# Mutating a minibinder against a bacterial DUF4287 protein

The target is a bacterial DUF4287 domain-containing protein, and the sequence used here may cover just one domain of it.

Target sequence: MRADYWNVTDEQVVEKTGHPLAHWKSVLDAFGASSKKSNESVEHLQNEHGVPRYWARTLVTWRQKQD

The site combines the target's N-terminal loop, including D4, Y5 and W6, with a mostly helical surface. That surface offers basic side chains (K16, R53, R57, K65), aromatic rings (Y54, W55) and a polar patch (S38, N39, E43).

The binder is a helical miniprotein of 94 residues.

Starting sequence: PPTAREAFEEMFRLAKEDMELMMRYARRVAKRMSLGERKRLLRGLFEQVKKRRGGLSIKEMYVARGMMDAVADVFGVEVDKEVLDYFDDVLENQ

Predicted structure:
């Protein structure tokens, strides 16, 4: 398996976070993640959405790689 | 207990293969360590990243950043702002 950890599926993301990737894309886009440093976005997911740190990092990195 | 170099080598190898495998190894390492020892090891892992920077690809730097957060989660410690800023500067400087 080629394990870029940010290459995640909806199934994995729902299992670990309770919501699919489209949900997290919307959250990050509304926050303005593309104009902020990565750690600000990670902290936003942790503090406002209750995402564990590693998964917050994963989602932020996933979103960055979409662009 | 492994040295920072030994831990980095194994954790980074595993993180490139499968971050879940890396986290299982990190749990075994942490099992015999105090909070203070975990904090020191986490900092040591960061120093290992810095020592190797010129030899790590951009993709490997992304893996290293994720590894630091995953290990911090397993160890129950926070990642220092200095560490996060280092990675943001390296990976997101345009």
């Amino acid at each position: 398996m080629r394990a870029d950890y940010w290459n995640v599926t909806d199934e994995q993301v729902v299992e670990k976070t309770g919501h699919p990737l489209a949900h997290w894309k919307s959250v990050l886009d509304a926050f303005g993640a593309s104009s902020k440093k990565s750690n600000e976005s990670v902290e936003h997911l942790q503090n406002e959405h209750g995402v564990p740190r590693y998964w917050a990092r994963t989602l932020v990195t996933w979103r960055q790689k979409q662009d | 207990p492994p040295t920072a170099r030994e831990a980095f080598e194994e954790m980074f190898r595993l993180a490139k293969e499968d971050m879940e495998l890396m986290m299982r190894y990190a749990r075994r390492v942490a099992k015999r360590m105090s909070l203070g020892e975990r904090k020191r090891l986490l900092r040591g892992l960061f120093e290992q990243v810095k020592k190797r920077r010129g030899g790590l690809s951009i993709k490997e730097m992304y893996v290293a950043r994720g590894m630091m957060d995953a290990v911090a989660d397993v160890f129950g410690v926070e990642v220092d702002k200095e560490v996060l800023d280092y990675f943001d500067d390296v990976l997101e400087n345009q």

All structures and binding outcomes described here come from computation, not from measurement. Each mutant is made from the best design so far, called the reference, and is compared with it. Mutations always refer to binder residues.

## D73V

Q: What happens when D73V puts a small hydrophobic side chain in place of an aspartate on helix 4?

A: The mutant is predicted to bind worse. D73 rests against target R53 and hydrogen-bonds to the backbone of target Y54, whereas valine only grazes both. Its side chain cannot accept a hydrogen bond, which probably accounts for the loss. D73 stays.

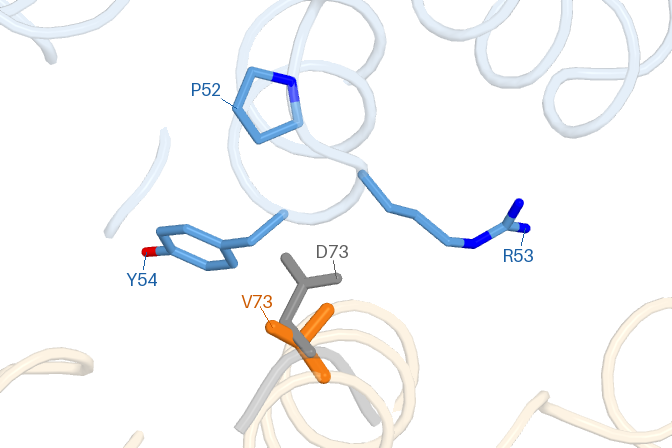
D73V beside target P52, R53 and Y54, with the old side chain in gray, the new one in orange and target residues in blue. Throughout, dashed lines are the polar contacts of just the one model drawn; the discussion ignores those that don't recur across predictions.

## M19R

Q: How does M19R, a methionine-to-arginine change on helix 2, fare?

A: It comes out behind in the prediction and is dropped. M19 lies against target Y5 and Y54. Arginine hydrogen-bonds to Y54 and reaches target W55, but leaves Y5. Binder Y62 also loses its backbone hydrogen bond to Y5, and binder K59 and V63 lose target W6. The new contacts seem not to repay a looser hold on the target's N-terminal loop.

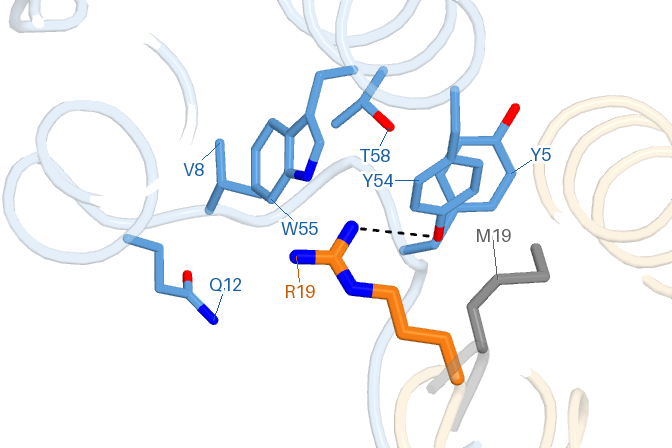
M19R among target Y5, Y54, W55 and their neighbors.

## L84K

Q: L84K replaces a leucine on helix 5 with lysine. What follows?

A: This mutant is predicted to bind more tightly. Lysine keeps leucine's contact with target N39 and adds a salt bridge to target E43, the likely source of the gain. Elsewhere, binder D73 gains a hydrogen bond to the backbone of target R53, while binder K59 and V63 lose target W6 and binder E92 loses its hydrogen bond to target Q64. The mutant becomes the reference.

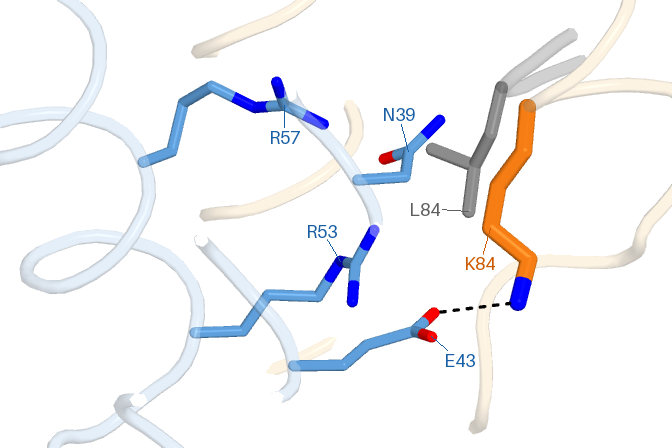
L84K with target N39, E43, R53 and R57.

## Q48E

Q: Does adding a negative charge to helix 3 with Q48E matter?

A: Predicted binding is about the same. Neither side chain makes a lasting contact with the target. Binder K84 ends up near the similarly charged target R53, with no evident cost. The reference keeps Q48.

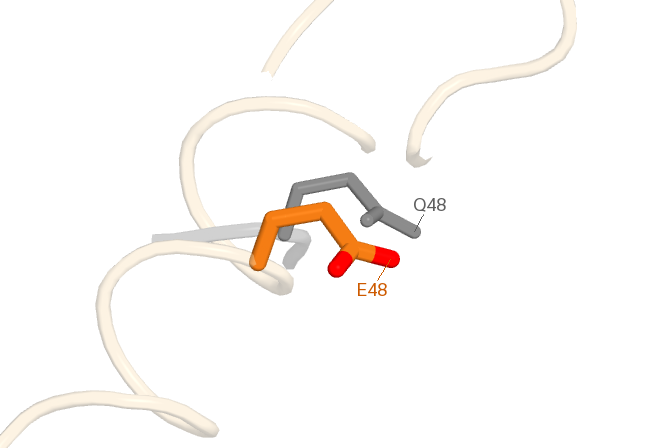
Q48E, with no target residue near enough to draw.

## G66L and D69T

Q: What is the effect of pairing G66L with D69T on helix 4?

A: The pair is predicted to bind far worse and is discarded. In the reference, G66 brushes target Y5, Y54 and R57, and D69 forms salt bridges with target R53 and R57. The mutant cannot be placed reliably on the target, so its contacts are unknown. Leucine may crowd a space that suits glycine, and threonine removes the charge that matches the arginines, but their effects cannot be separated.

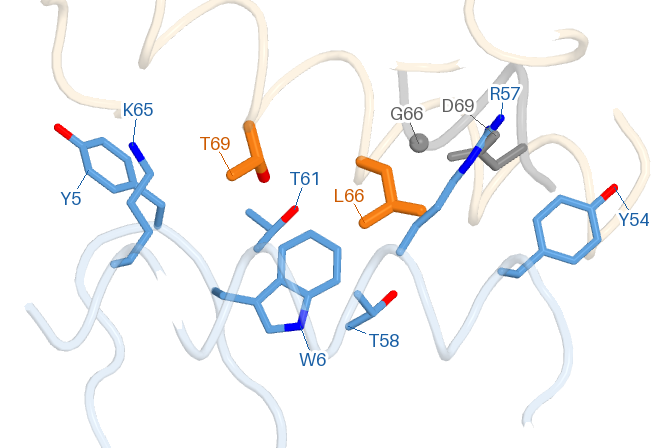
G66L and D69T with target residues including Y5, Y54 and R57.

## D73Y and E92S

Q: D73Y on helix 4 and E92S on helix 5 each replace an acidic residue. How does the mutant compare?

A: It falls far behind in the prediction. Tyrosine lies against target P52, Y54 and W55, but lacks aspartate's hydrogen bonds to the backbone of target R53 and Y54. Serine gives up glutamate's hydrogen bonds to target S38. Among other shifts, binder K84 leaves target N39 and sits near the like charge of R53. Lost hydrogen bonding at either position could be responsible, and neither mutation is kept.

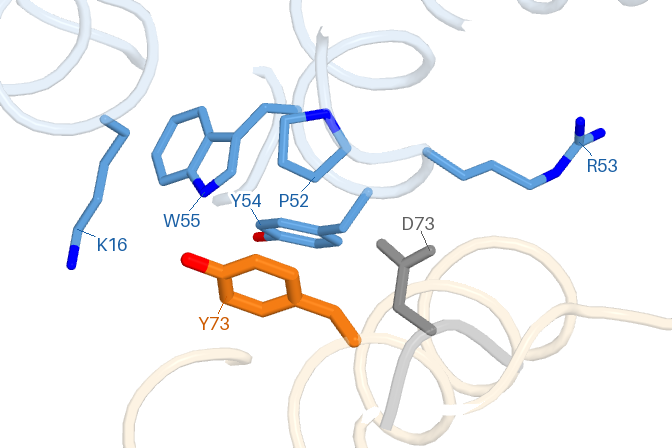
D73Y with target K16, P52, R53, Y54 and W55.

## D69S and E92R

Q: What comes of combining D69S on helix 4 with E92R on helix 5?

A: The mutant is predicted to bind far more weakly, and no dependable bound arrangement emerges. Serine cannot reproduce the salt bridges from D69 to target R53 and R57, and arginine is a poor substitute for the glutamate that hydrogen-bonds to target S38. Both changes also make the binder more positive, plausibly a drawback beside these arginines. The reference stands.

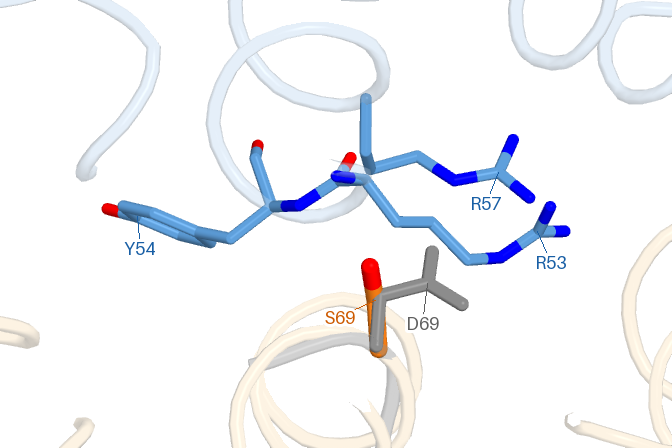
D69S laid onto the reference's pose, with target R53, Y54 and R57.

## E60T

Q: How does the design respond to E60T, a glutamate-to-threonine change on helix 4?

A: The prediction hardly moves. Although this helix supplies much of the interface, position 60 has no consistent target partner with either side chain. E60 is retained.

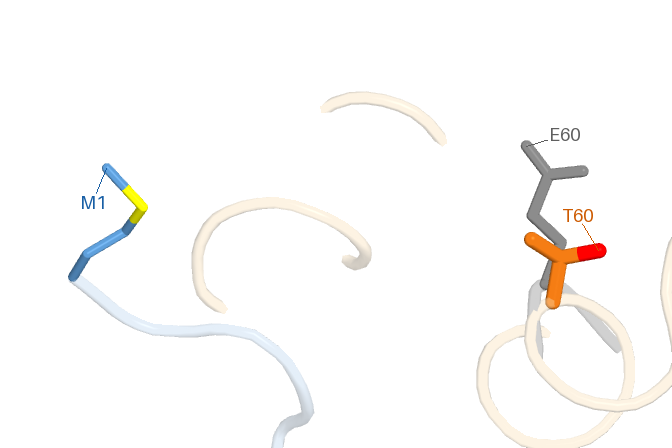
E60T near target M1.

## Y62V

Q: Y62V trades an aromatic ring on helix 4 for a small branched side chain. What is the result?

A: The mutant comes out level in the prediction. Y62 touches target W6, T61 and K65, while valine touches target Y5 and W6. Hydrophobic contact with the N-terminal loop may be enough here, even without tyrosine's reach. The reference keeps Y62.

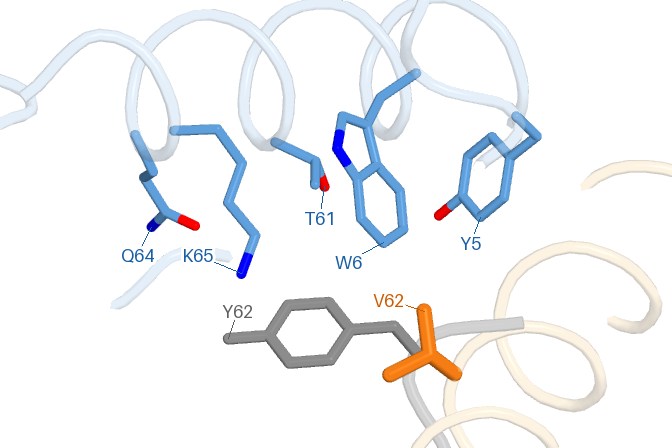
Y62V with target Y5, W6, T61, Q64 and K65.

## D88S

Q: What does D88S, aspartate to serine on helix 5, do?

A: It comes out ahead in the prediction. Both residues hydrogen-bond to target N39. Binder R65 switches its hydrogen bond from target S38 to T61, while binder M19 and D69 lose close packing against target Y5 and R57, respectively. These contacts do not clearly explain the gain. D88S joins L84K in the reference.

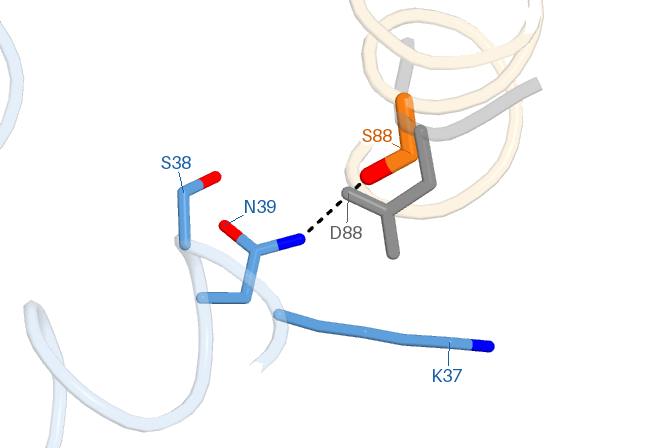
D88S beside target K37, S38 and N39.

## D18F

Q: D18F places phenylalanine in the loop between helices 1 and 2. How does that turn out?

A: The mutant is predicted to bind far worse and has no trustworthy position on the target. D18 makes no regular target contact, so the interface offers no explanation. Aspartate often caps the start of a helix, and losing such a cap might disturb helix 2, but this is conjecture. D18 stays.

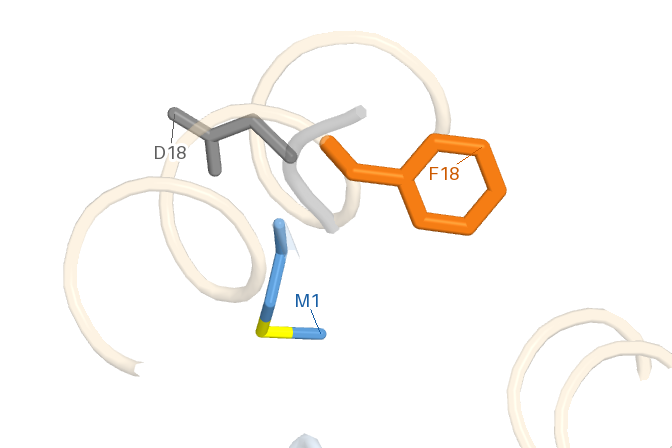
D18F laid onto the reference's pose, with target M1.

## K31P

Q: What happens when K31P introduces proline into helix 2?

A: Predicted binding is essentially unchanged. Neither lysine nor proline engages the target here. Proline often disrupts helices, but any such effect does not show in this outcome. The mutation is not carried forward.

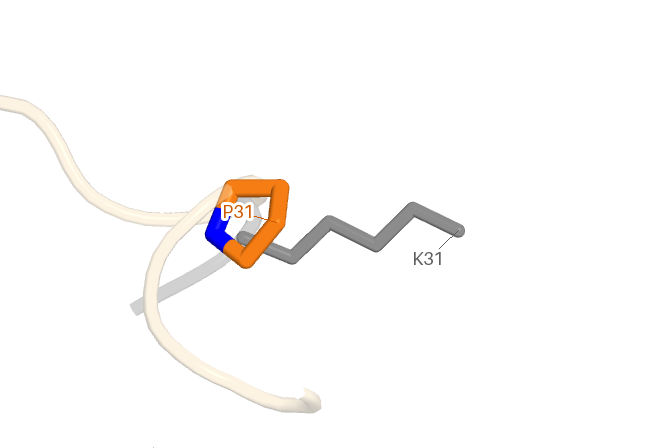
K31P, with no target residue within drawing range.

## L42F and R65Q

Q: How do L42F on helix 3 and R65Q on helix 4 perform together?

A: The mutant is predicted to bind better. Position 42 has no steady partner on the target before or after. R65 hydrogen-bonds to target T61 but holds its positive charge close to target R57. Glutamine gives up that bond and stays against R57 without the repulsion. Binder M19 regains target Y5, binder Y62 gains contact with target T61 and K65, and binder S88 loses its hydrogen bond to target N39.

Charge relief is a plausible cause, although F42 could contribute through the binder's own packing. Both mutations enter the reference.

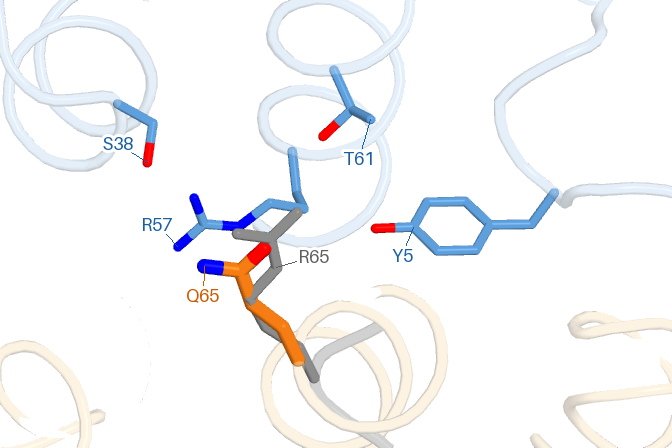
R65Q with target Y5, S38, R57 and T61.

## E17R

Q: E17R reverses a charge on helix 1. What is the effect?

A: Mutant and reference are predicted to bind about equally. Glutamate only skims target M1 and R2, and arginine only skims R2, probably too lightly for charge to count. E17 remains.

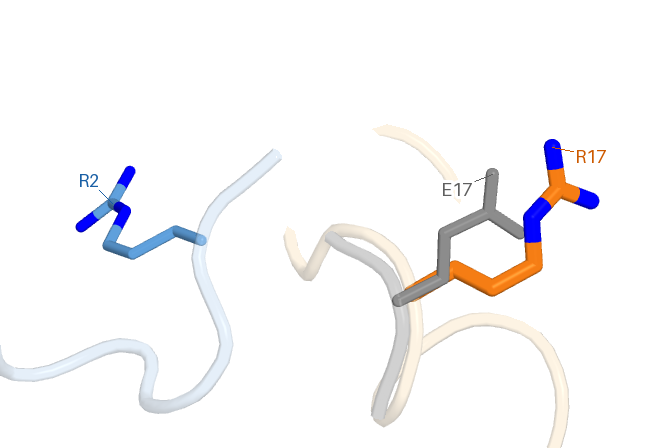
E17R near target R2.

## K31P and G55E

Q: What if K31P on helix 2 is combined with G55E on helix 3?

A: The prediction is about the same as for the reference. Neither position holds a contact with the target before or after mutation, and the result agrees with that of K31P alone. Neither change is adopted.

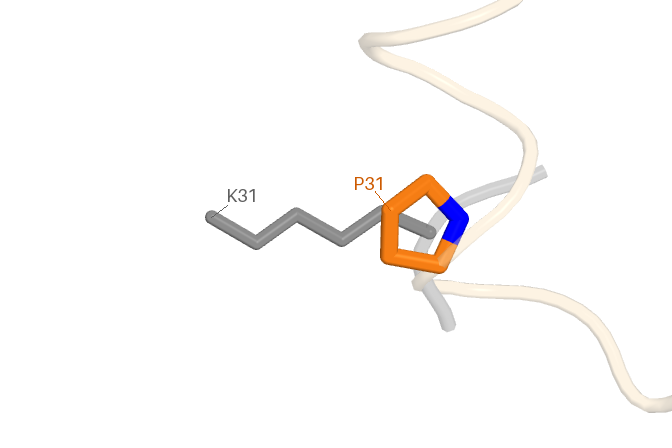
K31P in the double mutant, with no target residue close enough to show.

## D69P and K84R

Q: Where does a mutant carrying D69P on helix 4 and K84R on helix 5 land?

A: It comes out far behind in the prediction, without a reliable binding arrangement. Proline removes the salt bridges from D69 to target R53 and R57 and may distort the helix. Arginine keeps the charge of K84, though it might fit target N39 and E43 differently. D69P looks the likelier cause, but it is not tested alone. Both mutations are dropped.

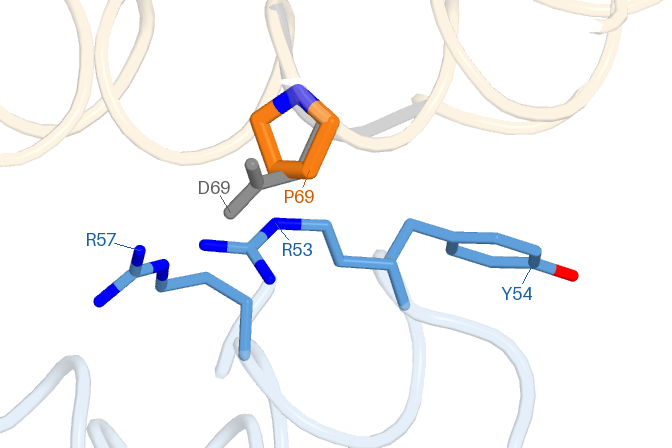
D69P laid onto the reference's pose, with target R53, Y54 and R57.

## E20F

Q: What does E20F, glutamate to phenylalanine on helix 2, change?

A: It makes little difference to predicted binding. E20 forms a salt bridge with target K16, whereas phenylalanine settles against target W55. The aromatic contact may roughly replace the value of the charge pair. The reference keeps E20.

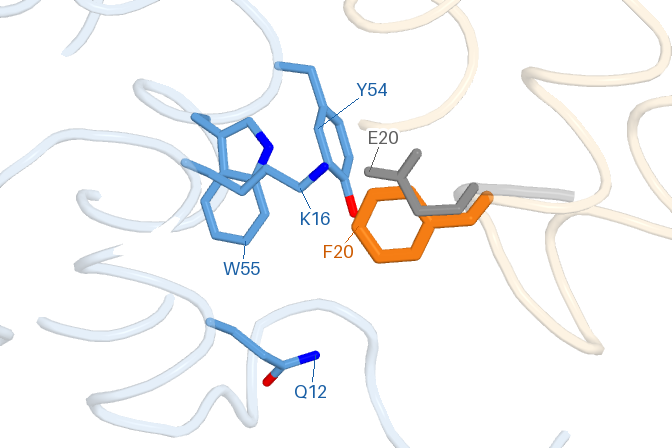
E20F with target Q12, K16, Y54 and W55.

## K59L

Q: How does K59L, lysine to leucine on helix 4, compare?

A: The two designs come out about even in the prediction. Leucine loses lysine's salt bridge to target D4 but still touches that residue and adds target W6, while binder V63 picks up target A3. Extra packing appears to offset the lost charge pair. K59 is kept.

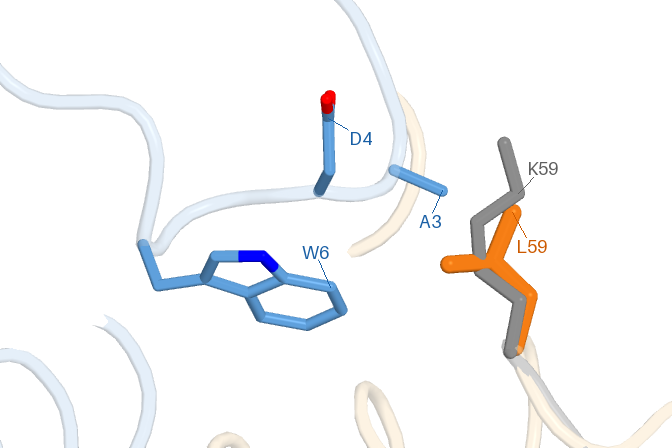
K59L beside target A3, D4 and W6.

## The resulting design

The best design carries L42F, R65Q, L84K and D88S. It is predicted to bind far better than the starting design, and its interface is modelled with confidence.

Final sequence: PPTAREAFEEMFRLAKEDMELMMRYARRVAKRMSLGERKRLFRGLFEQVKKRRGGLSIKEMYVAQGMMDAVADVFGVEVDKEVKDYFSDVLENQ

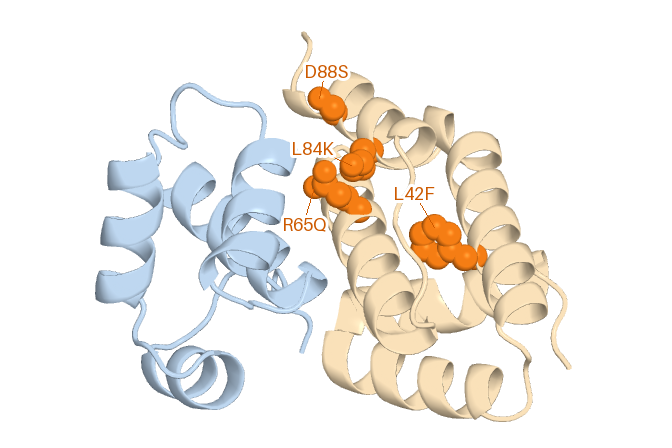
The whole final complex, with the target in pale blue, the binder in pale orange and side chains that differ from the start as orange spheres.

## What this target wants from a binder

The predictions favor acidic residues on helix 4 facing the target's basic surface. Binder D69 pairs with target R53 and R57, and binder D73 hydrogen-bonds to the backbone of target R53 and Y54. A single mutation supports the value of D73. Every mutant lacking D69 is predicted to bind far worse, though each carries a second change. Nearby, neutral glutamine at binder position 65 is favored over arginine, at least alongside L42F.

On helix 5, the predictions favor lysine at 84, within reach of target E43, and serine over aspartate at 88. Binder E92 hydrogen-bonds to target S38 and seems worth keeping, although it is changed only in pairs. Nonpolar binder residues M19, M23 and A70 cover target Y5 and Y54. Binder positions 20, 59 and 62 are more permissive, accepting phenylalanine, leucine and valine, respectively, with little predicted change.

The predictions argue against removing the binder's acids at 69 and 73, placing arginine at 19, or putting phenylalanine at loop position 18. Bulk at 66 and proline within helix 4 are also suspect, on the less direct evidence of double mutants.